# A nanobody on the helix and strand of a Streptomyces hydrolase

The surface that this nanobody covers is a helix, a neighbouring β-strand and the short loop between them, on an alpha/beta fold hydrolase from Streptomyces. Every structure and effect described here is computed by a model that predicts and scores the interface; none is measured.

Target sequence: MAALELSIWASLGRTAPGGELIETMVAENAVRRIAAESLLAHFPDRDAASRLREIAVPVLVVHGDQDHPEIAAIADRLVADLPDAHGVVVPAADHYLPLRSPERLVDLLLGHLA

Starting nanobody: QVQLQESGGGLVQAGGSLRLSCAASGRTSSLYAMGWFRQAPGKEREFVAAIILRSGSTKYVDSVKGRFTISRDNSKNTVYLEMNSLKPEDTAVYYCGAIDPTIYHLRDERYYDYWGQGTQVTVSS

Predicted complex (target, then binder):
Amino acid sequence: MAALELSIWASLGRTAPGGELIETMVAENAVRRIAAESLLAHFPDRDAASRLREIAVPVLVVHGDQDHPEIAAIADRLVADLPDAHGVVVPAADHYLPLRSPERLVDLLLGHLA
Amino acid sequence: QVQLQESGGGLVQAGGSLRLSCAASGRTSSLYAMGWFRQAPGKEREFVAAIILRSGSTKYVDSVKGRFTISRDNSKNTVYLEMNSLKPEDTAVYYCGAIDPTIYHLRDERYYDYWGQGTQVTVSS
Repeated sequence: MAALELSIWASLGRTAPGGELIETMVAENAVRRIAAESLLAHFPDRDAASRLREIAVPVLVVHGDQDHPEIAAIADRLVADLPDAHGVVVPAADHYLPLRSPERLVDLLLGHLA
Repeated sequence: QVQLQESGGGLVQAGGSLRLSCAASGRTSSLYAMGWFRQAPGKEREFVAAIILRSGSTKYVDSVKGRFTISRDNSKNTVYLEMNSLKPEDTAVYYCGAIDPTIYHLRDERYYDYWGQGTQVTVSS
């Protein structure tokens, strides 16, 4: 499970920035998920995707250029459907963008909040 | 290094239709989105419609929803704006714009990196 999860979501691998920490996190999370598997999920009555037009504040949408194609599709949908959103594609980042490019992410957040 | 060329403008009676085209050439493989803005005499340029090239997701200004349709043909690096049920208030110069993938906002002209020279659309009453 951990190896498959890494191959899907951490496509830049161990040798790219943050790789050792990502591997440690995924291994730790796999243990926690086994322990928590008996917990029931609760789904809201209203699908959030159908309510994007209600979000009136400015939204920043950030994803990596090496993330899974489904993540890029979600980002595109958010930028299109949200009333006031702008997006950023971060080069050389996969799904673990905060660990691959932490300084870039901080810069983006500070720019958004200013 | 992207060039945009609009075509398809002209004079049409109210209630009529036009189809605008915007062909992109040059280093087009990195483009994220393309869109249409319009500017009537004495007014600011306003957003009309945009399409994200990889997904086909679209955004429209409320005043054209149901009347205008934006579409793409990625094999030709071309975006189209089909304009139906045209009204005199749609009269404007229509500009095609394109967004590089780094930072993008579909409705905000300041995020568009490339622009065409515009094509005139005139709707007579």

Numbering runs sequentially along each chain, without an antibody scheme. On the target's helix, Asp76 is surrounded by the binder's Tyr32 from CDR1 and Ile52, Arg54 and Ser55 from CDR2. CDR3 follows the target's strand from Asp84 to Val89 and reaches across to Val79 and Ala80 on the helix. Each mutant is made from the template, the best design so far, which is initially the starting nanobody.

## CDR2 on the helix, CDR3 on the strand

Changing the binder's Ile52 to Leu and His105 to Ser gives a mutant that scores below the template. Ile52 rests against the target's Asp76, while His105 hydrogen-bonds to target Asp84 and lies against Ala85 and His86. The mutant cannot be placed reliably, so its contacts are unknown. Serine may be too short to cover that stretch of strand, but either change could be responsible.

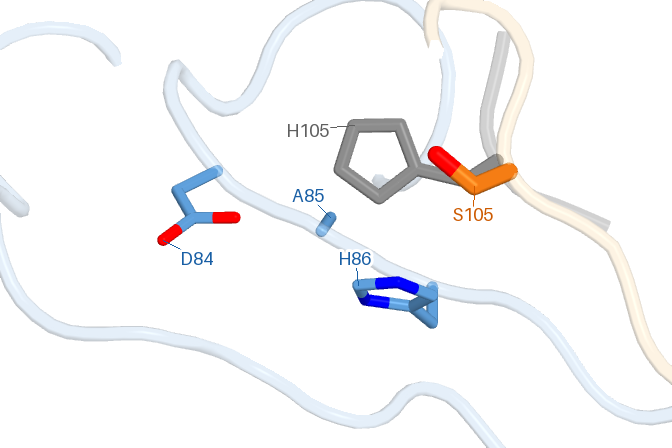
His105 to Ser, with the old side chain in gray, the new one in orange and target Asp84, Ala85 and His86 in blue. In every panel, a dashed line is a polar contact in that particular model; the text counts only contacts that most of the models share.

With Tyr104 to Lys and Tyr111 to Trp, both in CDR3, predicted affinity decreases. Tyr104 lies against the target's Val79, Gly87 and Val89 and pairs its backbone with Gly87, whereas Tyr111 only grazes target His86. No dependable arrangement emerges for the mutant. A charged lysine plausibly suits the two valines less well than a ring does, although the tryptophan may contribute.

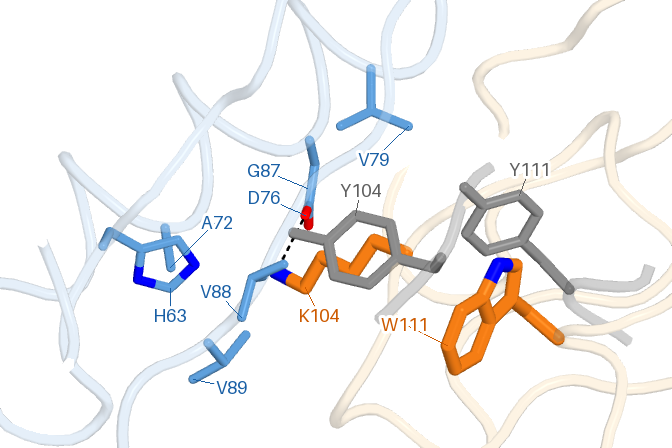
Tyr104 to Lys and Tyr111 to Trp, with target residues including Val79, Gly87 and Val89.

The modelled interaction gets weaker when the binder takes Arg54 to Val and Arg107 to Tyr. Arg54 touches the target's Ala72 and forms a salt bridge with Asp76; Arg107, in CDR3, hardly reaches Pro83 in the target's loop. The mutant's position is uncertain, but valine cannot make a salt bridge, which is one likely cost.

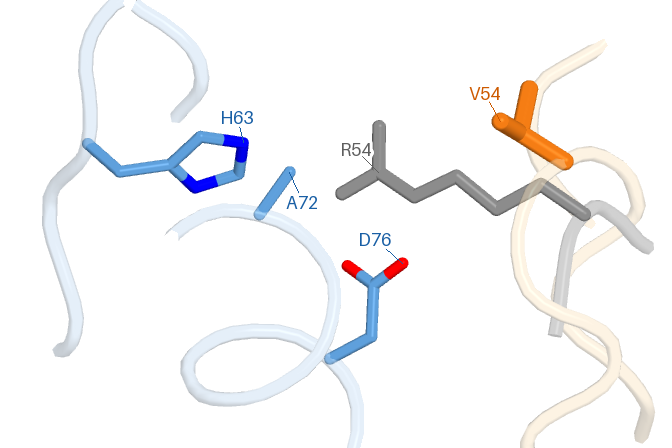
Arg54 to Val beside target His63, Ala72 and Asp76.

On its own, the binder change His105 to Asn scores about level with the template and is not kept. Asparagine trades the hydrogen bond to target Asp84 for one to the backbone of Ala85 and stays against His86. The binder's Tyr111 also settles onto His86 and hydrogen-bonds to it. The gains and losses appear to cancel.

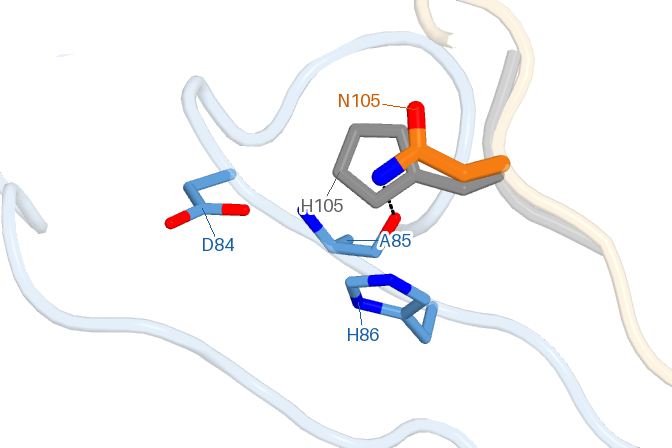
His105 to Asn beside target Asp84, Ala85 and His86.

## The helix aspartate and the nonpolar patch beside it

Combining Ile52 to Thr with Leu106 to Asp in the binder is predicted to diminish binding greatly. In the template, Ile52 meets target Asp76, and Leu106 of CDR3 covers target Val79 and Ala80. The prediction settles on no clear complex. Burying a carboxylate against nonpolar side chains is generally costly, so aspartate is a reasonable suspect, though its effect is not separated from threonine's.

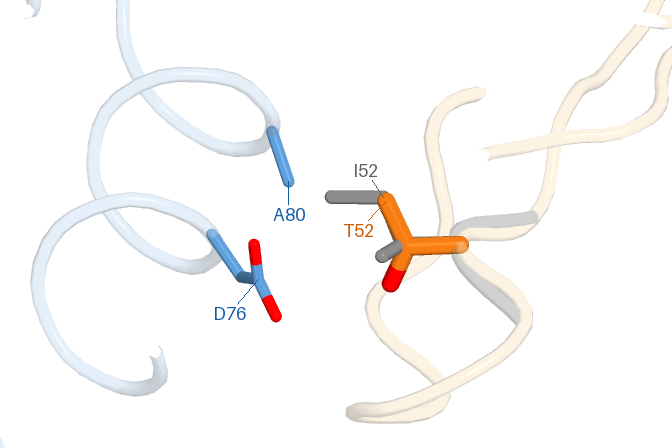
Ile52 to Thr, laid onto the template's pose, with target Asp76 and Ala80.

The single CDR2 change Arg54 to Leu scores far below the template. Leucine retains some of the hydrocarbon bulk that arginine sets against target Ala72 and Asp76, but has no charge to pair with the aspartate. With no trustworthy placement for the mutant, we can only infer that bulk is not enough.

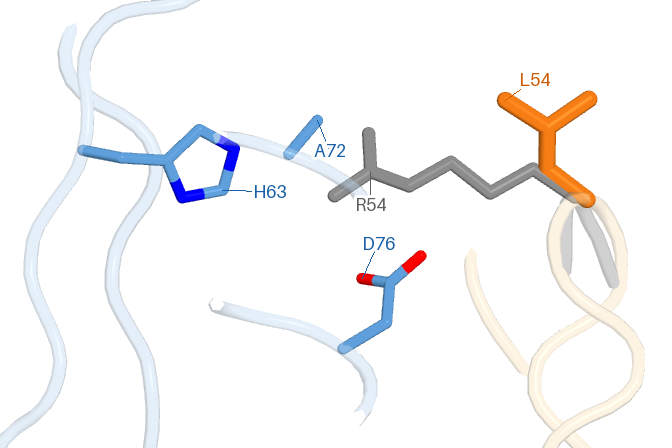
Arg54 to Leu, superimposed on the template's pose, with target His63, Ala72 and Asp76.

Predicted affinity decreases for a mutant carrying Tyr104 to Arg and Tyr111 to Asp in CDR3. Charges replace both the ring that meets target Val79 and Val89 and the ring that brushes target His86, and the new contacts are unresolved. The result fits a preference for an uncharged side chain at 104, but here, as with lysine, position 111 changes too.

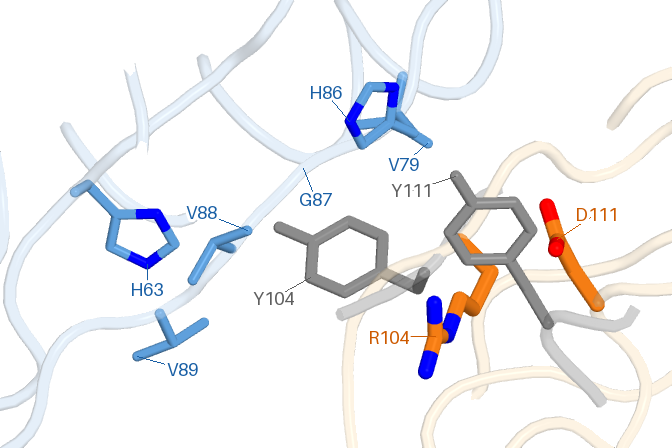
Tyr104 to Arg and Tyr111 to Asp, with target residues including Val79, His86 and Val89.

When the binder's Arg54 changes to Phe, the modelled interaction gets weaker. An aromatic ring offers a broad surface, yet it cannot replace the salt bridge to target Asp76. Where the ring would sit remains uncertain.

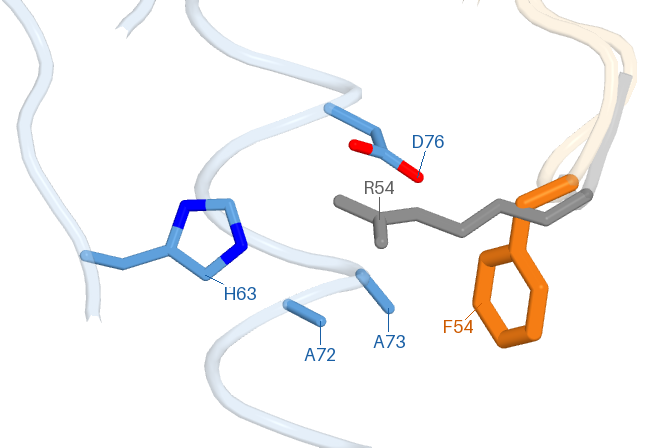
Arg54 to Phe near target His63, Ala72, Ala73 and Asp76.

Arg54 to Ser, at the same binder position, scores below the template. Serine is polar but short and neutral, and no convincing complex is found. Aliphatic, aromatic and small polar replacements all lose ground, which suggests that this template depends on arginine's charge and reach toward target Asp76. The contacts do not explain why leucine costs most.

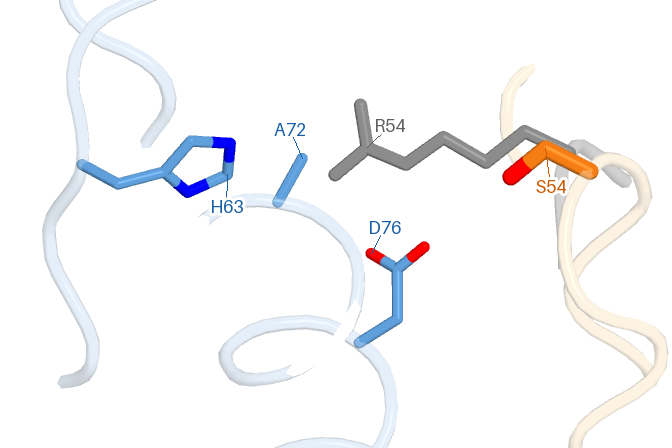
Arg54 to Ser near target His63, Ala72 and Asp76.

## CDR3 between the strand and the helix

The CDR3 pair His105 to Tyr and Leu106 to Ile makes predicted affinity decrease sharply. The original residues span the target's strand at Asp84 to His86 and its helix at Val79 and Ala80; their replacements cannot be located with confidence. Tyrosine is larger than histidine, and isoleucine branches nearer the backbone than leucine, so either might crowd a close fit.

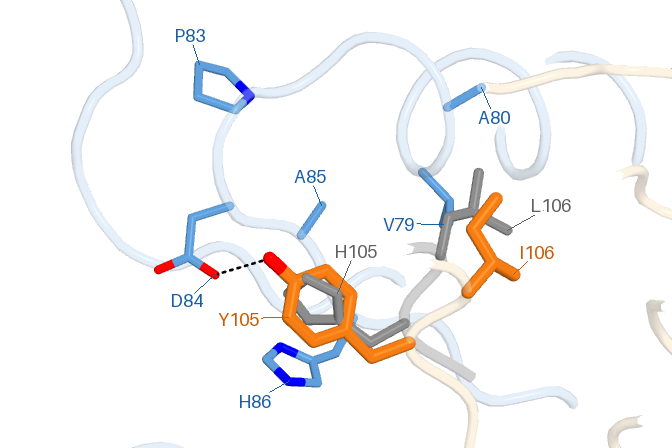
His105 to Tyr and Leu106 to Ile, with target Val79, Ala80 and Pro83 through His86.

The CDR3 pair Asp100 to Leu and His105 to Asn is predicted to boost binding, and this mutant becomes the template. Asn105 again bonds to the backbone of target Ala85, and binder Tyr111 again engages target His86. The binder's Ser55 also gains a hydrogen bond to target Asp76.

Since Asn105 alone makes little difference, the comparison points to Leu100, at least in this pairing. Neither residue at position 100 holds a steady target contact, so direct contacts do not explain the gain. An effect on the shape of the loop is one possibility.

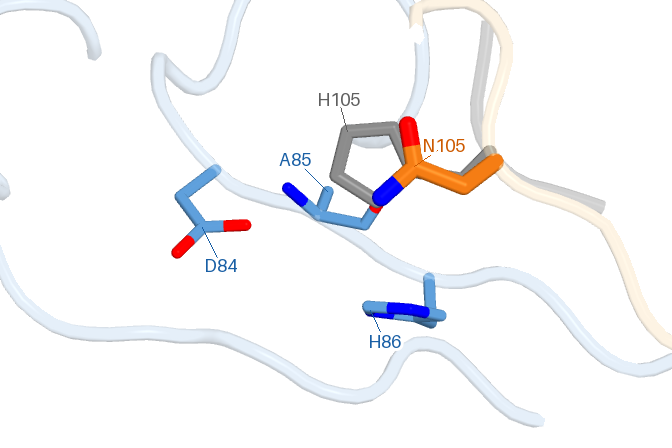
His105 to Asn with target Asp84, Ala85 and His86.

Leu106 to Met in the binder scores below this new template. Methionine touches the same target residues, Val79 and Ala80, and binder Lys59 even gains contact with Ala80, so the contacts leave the decline unexplained. Perhaps the more flexible chain fills the space less snugly.

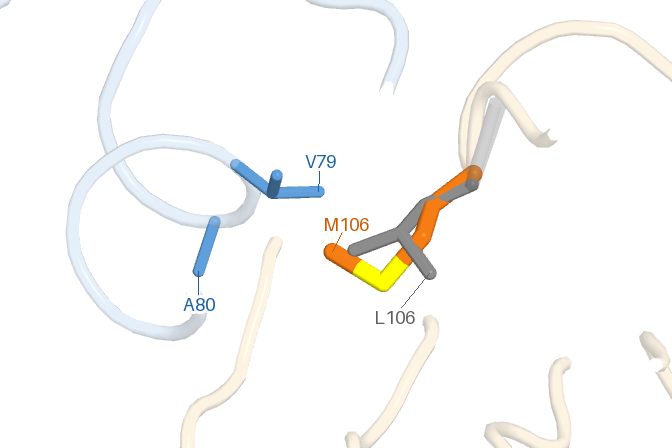
Leu106 to Met against target Val79 and Ala80.

Ser55 to Thr in CDR2, together with Ile103 to Asp in CDR3, is predicted to diminish binding. Threonine stays against target Asp76 but loses serine's hydrogen bond. Asp103 gives up isoleucine's nonpolar contact with target Val88 and bonds to His86 instead, while binder Asn105 no longer rests on that histidine. Binder Arg54 also loses a hydrogen bond to target His63 and its packing against Asp76. The new bond apparently fails to repay these losses, and neither change can be singled out.

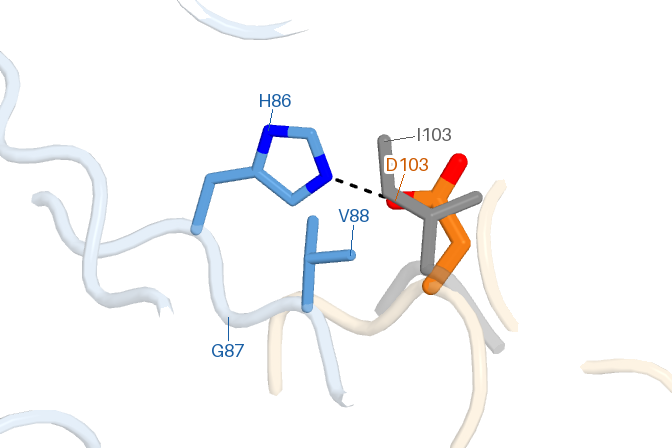
Ile103 to Asp beside target His86, Gly87 and Val88.

## The helix face and the end of the strand

With Ile52 to Phe in CDR2, the modelled interaction gets stronger, and the change joins the template. The ring keeps the contact with target Asp76 and extends to Val79, probably covering more nonpolar surface. Binder Tyr32 gains a hydrogen bond to target His63 and contact with Val89, and binder Ser55 reaches target Ala73. The gain comes even though Arg54 loses its bond to His63 and its packing against Ala72 and Asp76.

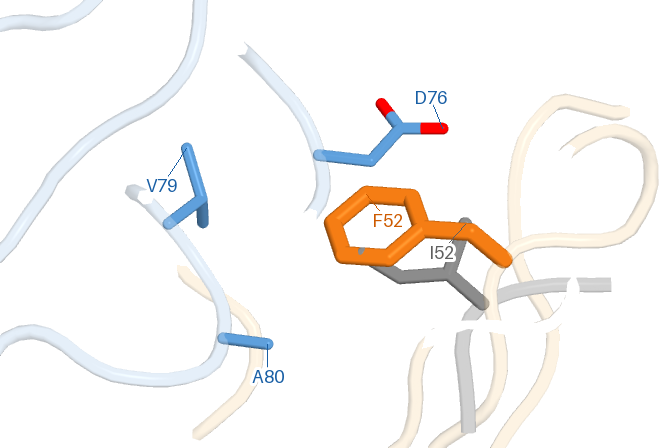
Ile52 to Phe against target Asp76, Val79 and Ala80.

A mutant with Thr102 to Ile and Tyr111 to Ile in CDR3 scores far below the template. Thr102 pairs its backbone with target Val89, and Tyr111 both leans on and hydrogen-bonds to target His86. The mutant has no reliable placement. Isoleucine cannot supply tyrosine's side-chain hydrogen bond, and extra bulk at 102 might disturb the backbone pairing; either could account for the drop.

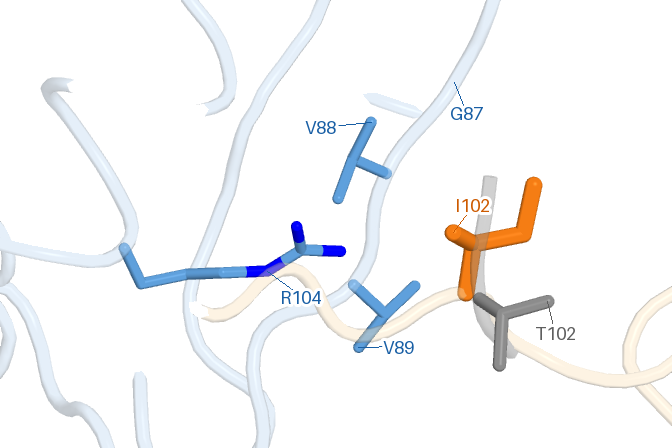
Thr102 to Ile, laid onto the template's pose, with the target's Gly87, Val88, Val89 and Arg104.

Predicted affinity increases with Ser57 to Pro in CDR2 and Thr102 to Gly in CDR3, and both are kept. Proline preserves serine's contact with target Asp76 and adds Arg77. Glycine maintains the backbone hydrogen bond to target Val89, which needs no side chain, and binder Tyr104 regains contact with target Val79. Proline may steady CDR2, or glycine may let CDR3 settle closer, but their contributions are not separated.

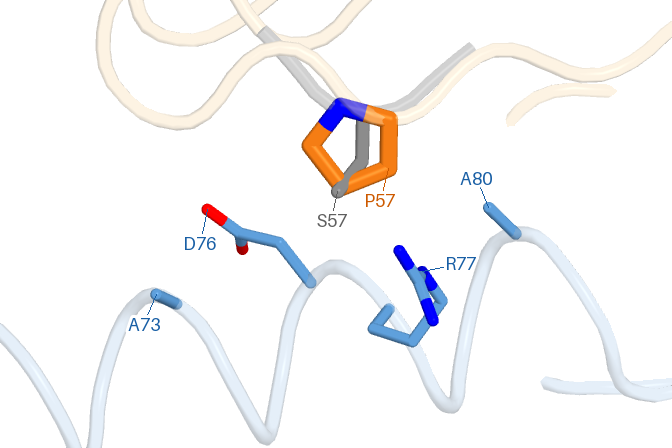
Ser57 to Pro with target Ala73, Asp76, Arg77 and Ala80.

## The whole interface

The best design overall carries Ile52 to Phe, Ser57 to Pro, Asp100 to Leu, Thr102 to Gly and His105 to Asn. It scores far above the starting nanobody, and its interface is predicted with moderate confidence.

Final nanobody: QVQLQESGGGLVQAGGSLRLSCAASGRTSSLYAMGWFRQAPGKEREFVAAIFLRSGPTKYVDSVKGRFTISRDNSKNTVYLEMNSLKPEDTAVYYCGAILPGIYNLRDERYYDYWGQGTQVTVSS

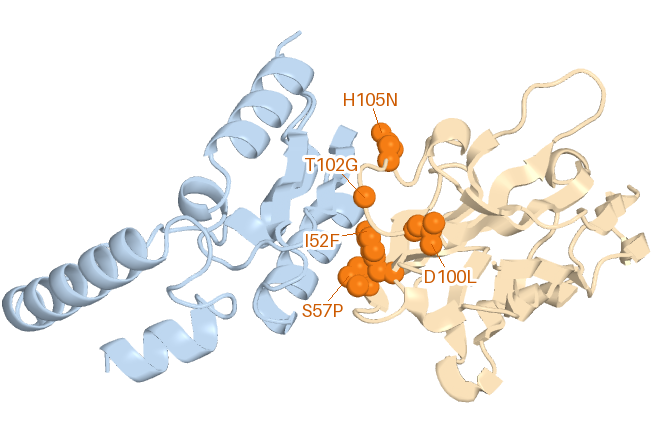
The final complex, with the target in pale blue, the binder in pale orange and side chains that differ from the start as orange spheres.

On the helix, the predictions favor surrounding target Asp76 with hydrogen-bond donors, the binder's Tyr32 and Ser55, and with an aromatic ring at 52 that also reaches target Val79. Binder Pro57 extends the coverage, and Lys59 bonds to the target backbone at Ala80 and Leu82.

Along the strand, they favor backbone pairing from binder positions 102 and 104, with nonpolar surface from Ile103, Tyr104 and Leu106 over the target's valines. Binder Asn105 and Tyr111 supply polar partners for target Ala85 and His86. Leucine is preferred to aspartate at binder position 100, at least alongside Asn105.

The predictions argue against charges at binder positions 103, 104 and 106 and added bulk at 102 or 105, although that evidence comes from paired changes. Even methionine falls short of leucine at 106. Replacing Arg54 is disfavored in the starting design, yet it is not among the final contacts, so its value may depend on how well its neighbours cover Asp76.